# Sixteen-letter words aside: a minibinder against a Pseudomonadota peptidase

The target was a peptidase from Pseudomonadota, possibly a single domain of it.

Target sequence: MRKLLPLCFLIITKTVSADVSENLDYVYYTVNADPNDSLLSVLNKASPIKINNHTFHGLTKWYVKWNYRWFEQPDGRCKITKVTTTYTSSIKLPELTGADSAQEQAFNNYLTALRTHELGHYDIGKQAANVIDSGIASLPEMSSCKELEATANGLGYQILDEYKIKEKQYDADTGHGKTQGAWLGGGGSTTASAPP

Starting minibinder: MELPTITEEDRARVFEAIDRVLAESADVDDAEVIFARLREALSEFLERYELEERVVEIPDGLIPILILRGADGQPPLVQVFNLPEPRD

The predicted pose of the binder on its target:
Amino acid sequence: MRKLLPLCFLIITKTVSADVSENLDYVYYTVNADPNDSLLSVLNKASPIKINNHTFHGLTKWYVKWNYRWFEQPDGRCKITKVTTTYTSSIKLPELTGADSAQEQAFNNYLTALRTHELGHYDIGKQAANVIDSGIASLPEMSSCKELEATANGLGYQILDEYKIKEKQYDADTGHGKTQGAWLGGGGSTTASAPP
Amino acid sequence: MELPTITEEDRARVFEAIDRVLAESADVDDAEVIFARLREALSEFLERYELEERVVEIPDGLIPILILRGADGQPPLVQVFNLPEPRD
């Protein structure tokens, strides 16, 4: 009895792997309370966040890296096989020292609202990273790797530009955190969160 | 020069090393620093395979590309990565 070994063609389905890794760092700067001065004044003096002669108390920076690889067919057709997207962010916030009970309570209320606002910026950048990751992973096979590369990178930068506009709208809608409670009053044009 | 076929084992190990370097370099904004780390991480494979480091200019910036070549007719291994935007 002859046993025929079946020729098993393993159909390797090339599943595009798409994943976003993220890291968030909080960076604090020290603010020394003064019983003879307002919280707003001591925050303005201590803050390192200076943009165009304006002082801010919170700043979110975020970065998206997209990394991908492809497979090129013998005829030059080219398809994404894996996308790895990294989302890194830092939120810079004040840390108050030496305050009495009243100043500490007012600061904690302010900091809670400011952190909430900065996390809104963080969430916008996170959405950008997710949209970039899935967008590049979903690209169809193209007639050349040159075309695929241009399309993938163009999509990444287009999405970044769209989400910068969303950050500007977020700041406009919230008054840079003011409508969320990031407001100490007084001092003319007080703006808690730095623009993106 | 005739280069050997990149084996499936070497392909997996190369991409594992690339993935590690890129994860460790998430906050690096200098392509030459990343390329240097990649050359070091891939050094054992460079005895057999040919490495090409390319930077492609596009309107919005520069796109680093790492290419590892084996035998003629074998598609090269290609890894593309962007750099973080310097200002946000």

Every structure and binding outcome described here was computed, not measured.

## Trial 1: P75→V

The binder bearing P75→V was predicted to underperform the starting design, the initial template. P75 sat in a binder loop, only grazing target F71 and E72, and the mutant gave no reliable pose. Proline restricts the backbone, so its value may have lain in shaping the loop.

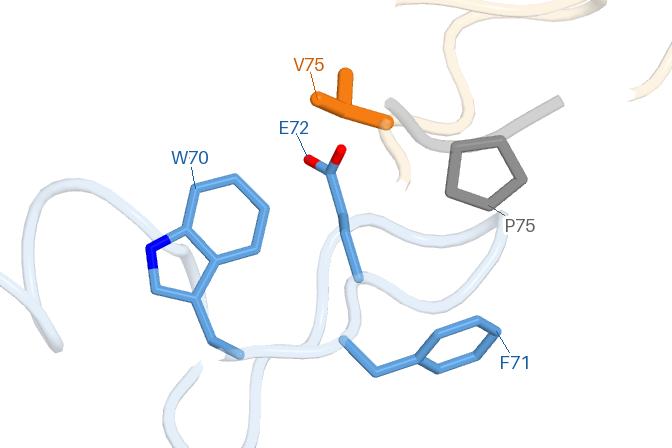
P75→V near target W70, F71 and E72, with the old side chain gray, the new one orange and target residues blue. These views use one predicted model apiece and draw its polar contacts as dashes; the text goes by what most predictions agree on, which may be fewer bonds.

## Trial 2: D19→E

For D19→E, the model expected binding to fall sharply. D19, on the binder's first helix, had formed salt bridges with target R69 and K82. Glutamate kept the charge but added a methylene, and the complex could not be placed confidently, suggesting that reach mattered alongside charge.

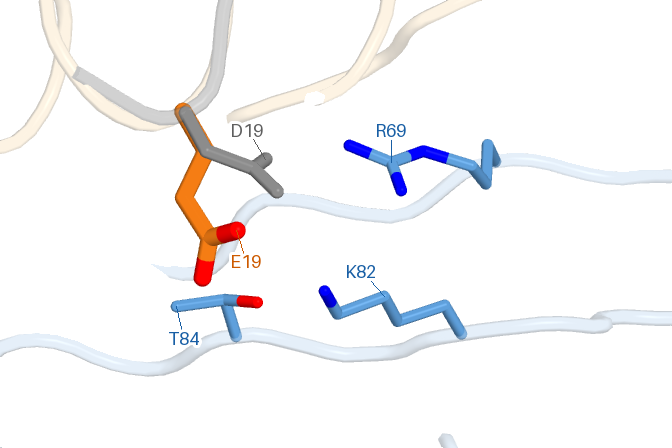
D19→E laid onto the template's pose, with target R69, K82 and T84.

## Trial 3: F15→N

Here F15→N greatly lowered predicted binding. F15, a helical turn from D19, had rested against target R69, and aromatic rings pair well with arginine's flat, charged end. Small, polar asparagine offered no such surface, and no dependable pose emerged.

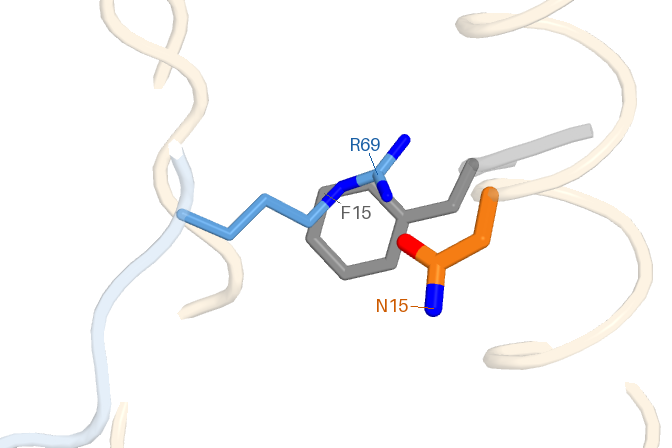
F15→N beside target R69.

## Trial 4: P75→Y

With P75→Y, the binder likely ranked below the template. Like valine, tyrosine left the pose uncertain. That such different replacements both lost ground again pointed to proline's backbone constraint rather than its faint contacts.

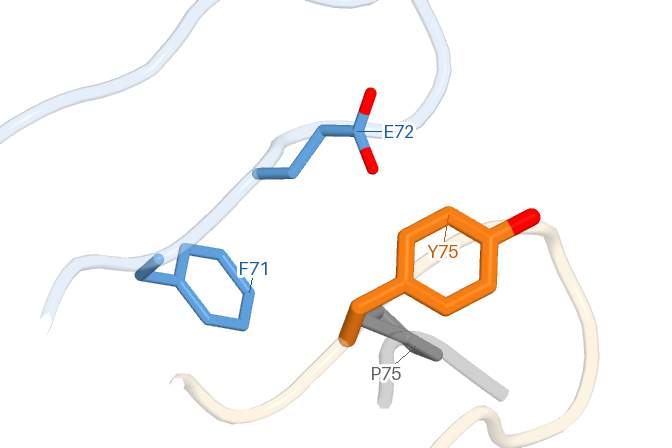
P75→Y near target F71 and E72.

## Trial 5: I58→M

I58→M was classed as strongly affinity-enhancing in the prediction, and it became the template. Both side chains, on the binder's first strand, lay against Y157 on a target helix. Unbranched, flexible methionine may have fitted the ring better, though the unchanged partner left the large gain unexplained.

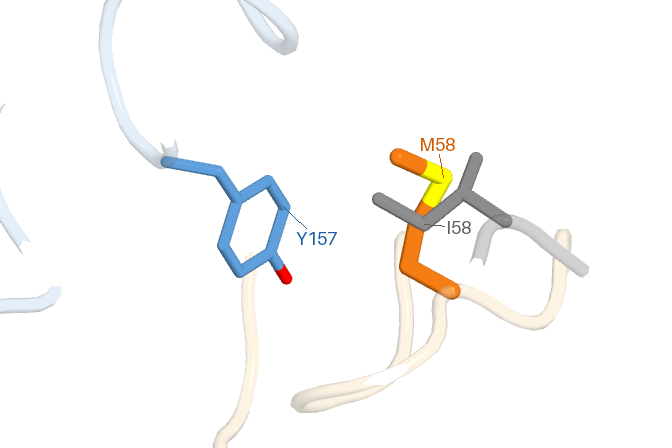
I58→M beside target Y157, with the old binder laid onto the new pose.

## Trial 6: F15→L

The binder bearing F15→L was predicted to fall far short of the template. Leucine lost the contact with target R69, found no lasting substitute, and the pose shifted. Hydrophobicity alone was apparently not enough.

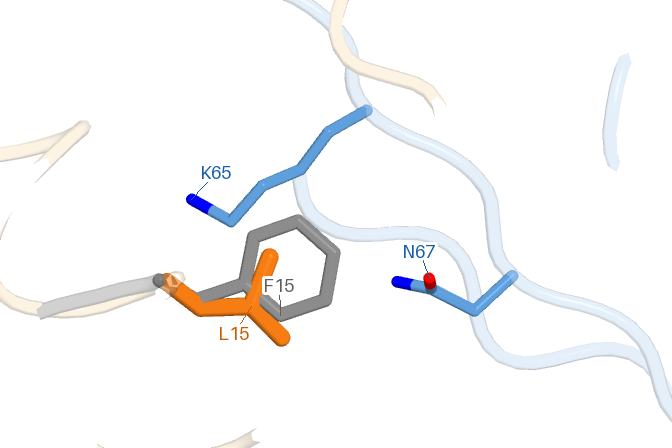
F15→L with target K65 and N67, the old binder laid onto the new pose.

## Trial 7: F15→T

For F15→T, the model expected a steep drop in binding. Threonine still touched target R69, so merely keeping the contact did not suffice. All three replacements lacked a broad aromatic face, plausibly the feature this position needed.

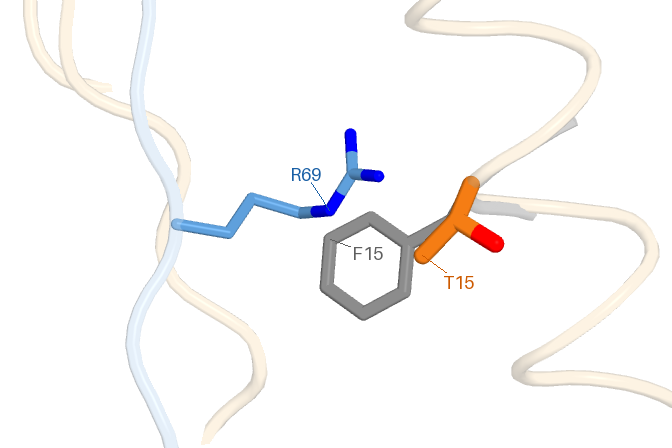
F15→T beside target R69.

## Trial 8: V80→G/N82→P

Here V80→G/N82→P cut predicted binding severely, leaving no trustworthy pose. V80, on the binder's third strand, had paired backbones with target Y68 and packed against Y68 and W70. N82, just beyond, had hydrogen-bonded to the backbone of target V64 and W66. Glycine removes the packing side chain, while proline lacks both asparagine's amide and a backbone NH. Either could have disrupted the pairing.

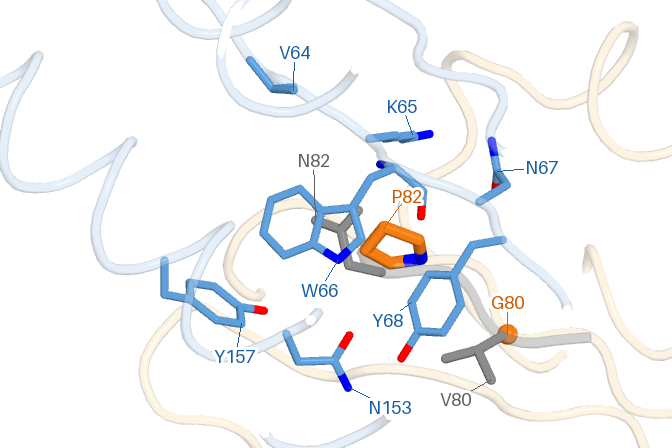
V80→G/N82→P laid onto the template's pose, with target V64 through Y68, N153 and Y157.

## Trial 9: Q79→Y

With Q79→Y, the binder likely ranked far below the template. Q79, on the third strand, had hydrogen-bonded to target R69 and the backbone of Y68. Tyrosine instead lay against target N67 in a different pose, suggesting that glutamine's amide had helped hold the strand in register.

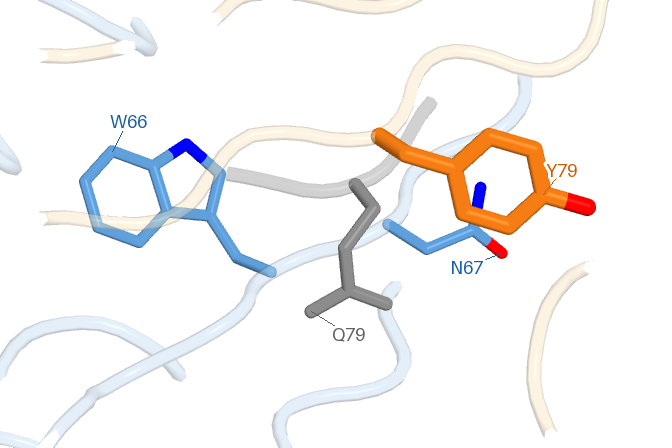
Q79→Y with target W66 and N67, the old binder laid onto the new pose.

## Trial 10: P75→S/F81→H

P75→S/F81→H was predicted to be strongly affinity-reducing, and its pose was unresolved. In this template, P75 had packed against target E72, and F81, on the third strand, against N67. Serine would loosen the loop and histidine would make the strand's ring smaller and more polar, but their effects could not be separated.

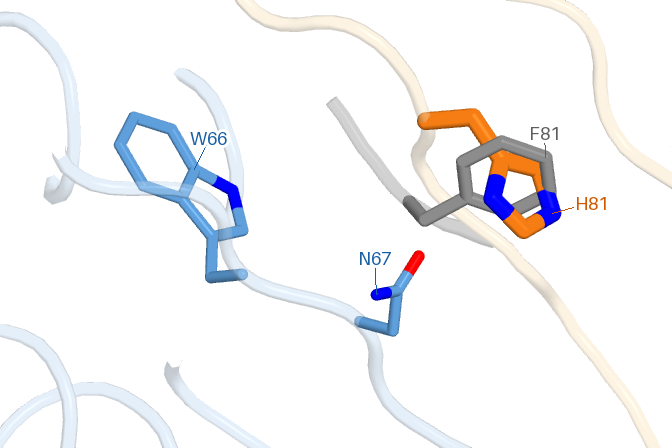
F81→H near target W66 and N67.

## Trial 11: D29→Y

The binder bearing D29→Y was predicted to perform like the template and was not kept. Loop residue D29 had only brushed target K65, whereas tyrosine packed against Y63 and K65 and hydrogen-bonded to T88. The added contacts brought no evident benefit, perhaps because burying polar groups also has a cost.

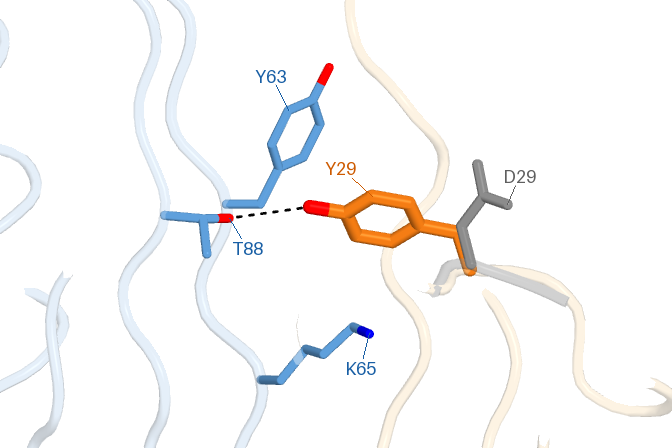
D29→Y with target Y63, K65 and T88.

## Trial 12: A26→V/L62→T

For A26→V/L62→T, the model expected binding to rise, and both mutations joined M58 in the template. Loop residue V26 kept alanine's backbone hydrogen bond to target K65 and its packing against T86. On the second strand, T62 only skimmed target Y157, as leucine had. Valine might have filled more space, and threonine suits strands, but neither could be credited alone.

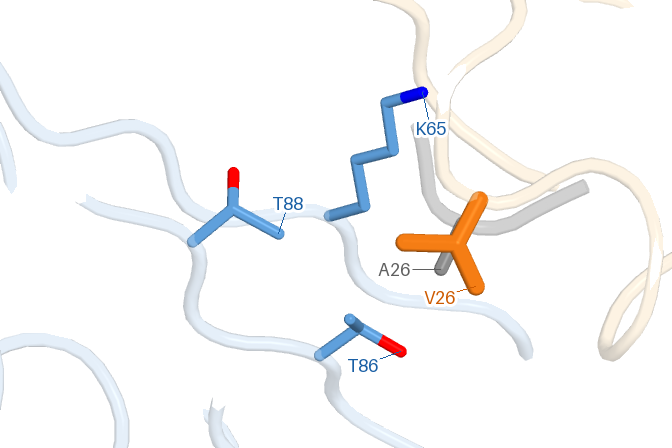
A26→V with target K65, T86 and T88.

## Trial 13: E85→L

Here E85→L markedly lowered predicted binding. E85, in the binder's tail, had made only glancing contact with target Y63, and leucine made none that persisted. The pose shifted, and binder P75 lost its packing on target E72, as did N82 and P84 on K65. The charge may have helped orient the tail, though its own faint contact did not explain the loss.

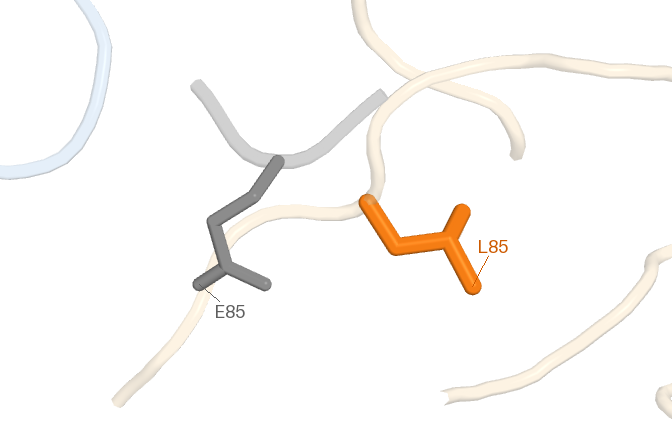
E85→L with the old binder laid onto the new pose and no target residue close enough to draw.

## Trial 14: L38→F

With L38→F, the binder likely ranked above the template, and the mutation was carried forward. Neither residue, on the binder's second helix, steadily touched the target. Elsewhere, binder N82 gained a backbone hydrogen bond to target K65, while V26 and V28 lost theirs. The larger ring may have acted indirectly by repacking the binder.

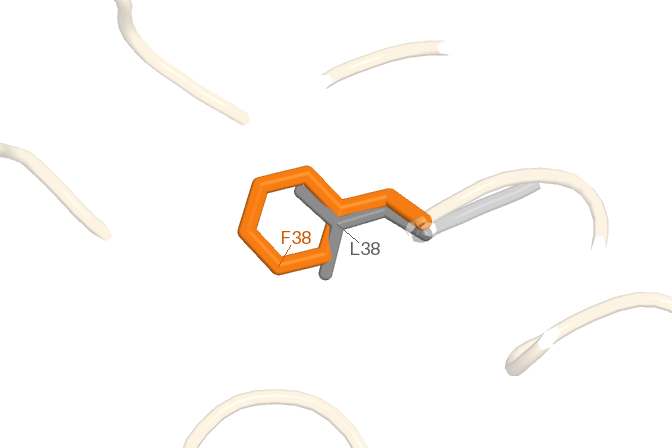
L38→F, with no target residue close enough to draw.

## Trial 15: V80→F

V80→F was classed as affinity-reducing in the prediction. Phenylalanine kept the backbone pairing with target Y68 and the packing on Y68 and W70, and also reached E149. However, the backbone bonding to target K65 reverted from binder N82 to V26 and V28. The extra bulk may have nudged the strand out of its preferred seat.

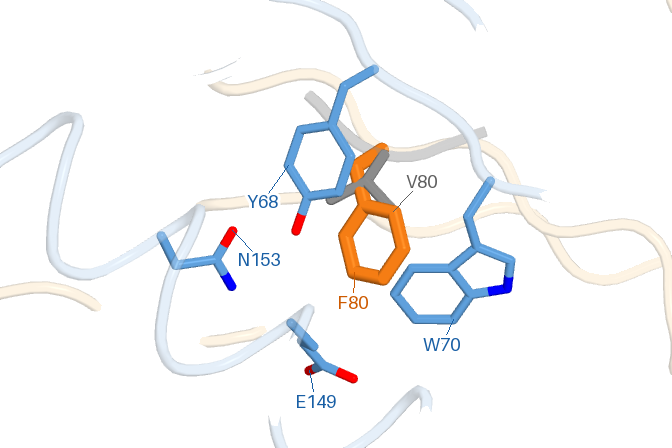
V80→F among target Y68, W70, E149 and N153.

## Trial 16: V80→M

The binder bearing V80→M was predicted to do far worse than the template. Methionine also kept valine's contacts and reached target E149. Binder S25 and F81 gained contacts with target K65, and R87 with W62, but N82 lost its backbone bond to K65 and P84 its packing there. Compact, β-branched valine apparently suited this strand better than either longer side chain.

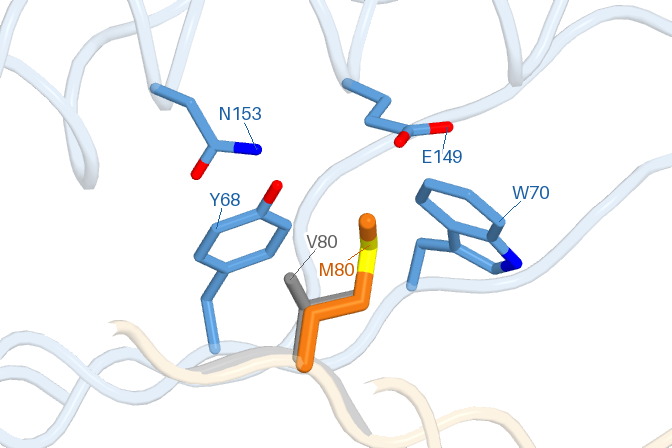
V80→M among target Y68, W70, E149 and N153.

## The final design

The best design carried A26→V/L38→F/I58→M/L62→T. It was predicted to bind far better than the start, with a confidently modelled interface.

Final sequence: MELPTITEEDRARVFEAIDRVLAESVDVDDAEVIFARFREALSEFLERYELEERVVEMPDGTIPILILRGADGQPPLVQVFNLPEPRD

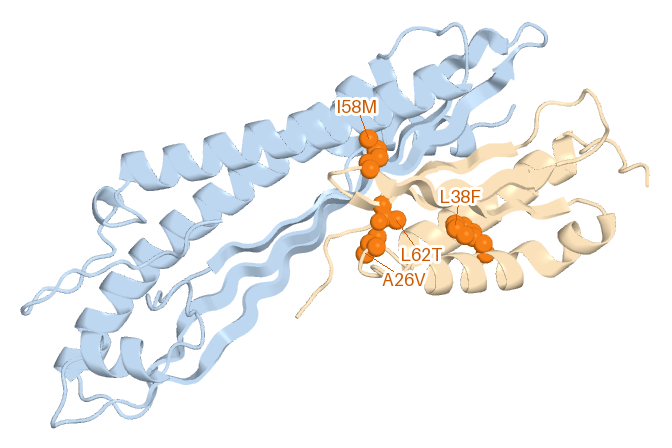
The final complex, with the target pale blue, the binder pale orange and side chains that differ from the start as orange spheres.

## What this target wants

The predictions favored a binder strand running along target V64 to W70, with an amide at Q79, a compact branched side chain at V80, and N82 bonding to the target backbone. Binder F81 packed against target N67, although it and N82 were never mutated alone.

Around target R69 and K82, they favored an aromatic ring at binder position 15 and a short acid at 19. Against the target helix, they favored methionine at 58, which finally packed on N153 and Y157. Supporting choices were P75, E85, F38 away from the interface, and V26 with T62 as a pair.

The predictions argued against lengthening D19 or V80, removing the ring at F15, putting tyrosine at Q79, replacing P75 or making E85 hydrophobic. Extra contacts alone, as at binder positions 29 and 80, did not improve predicted binding.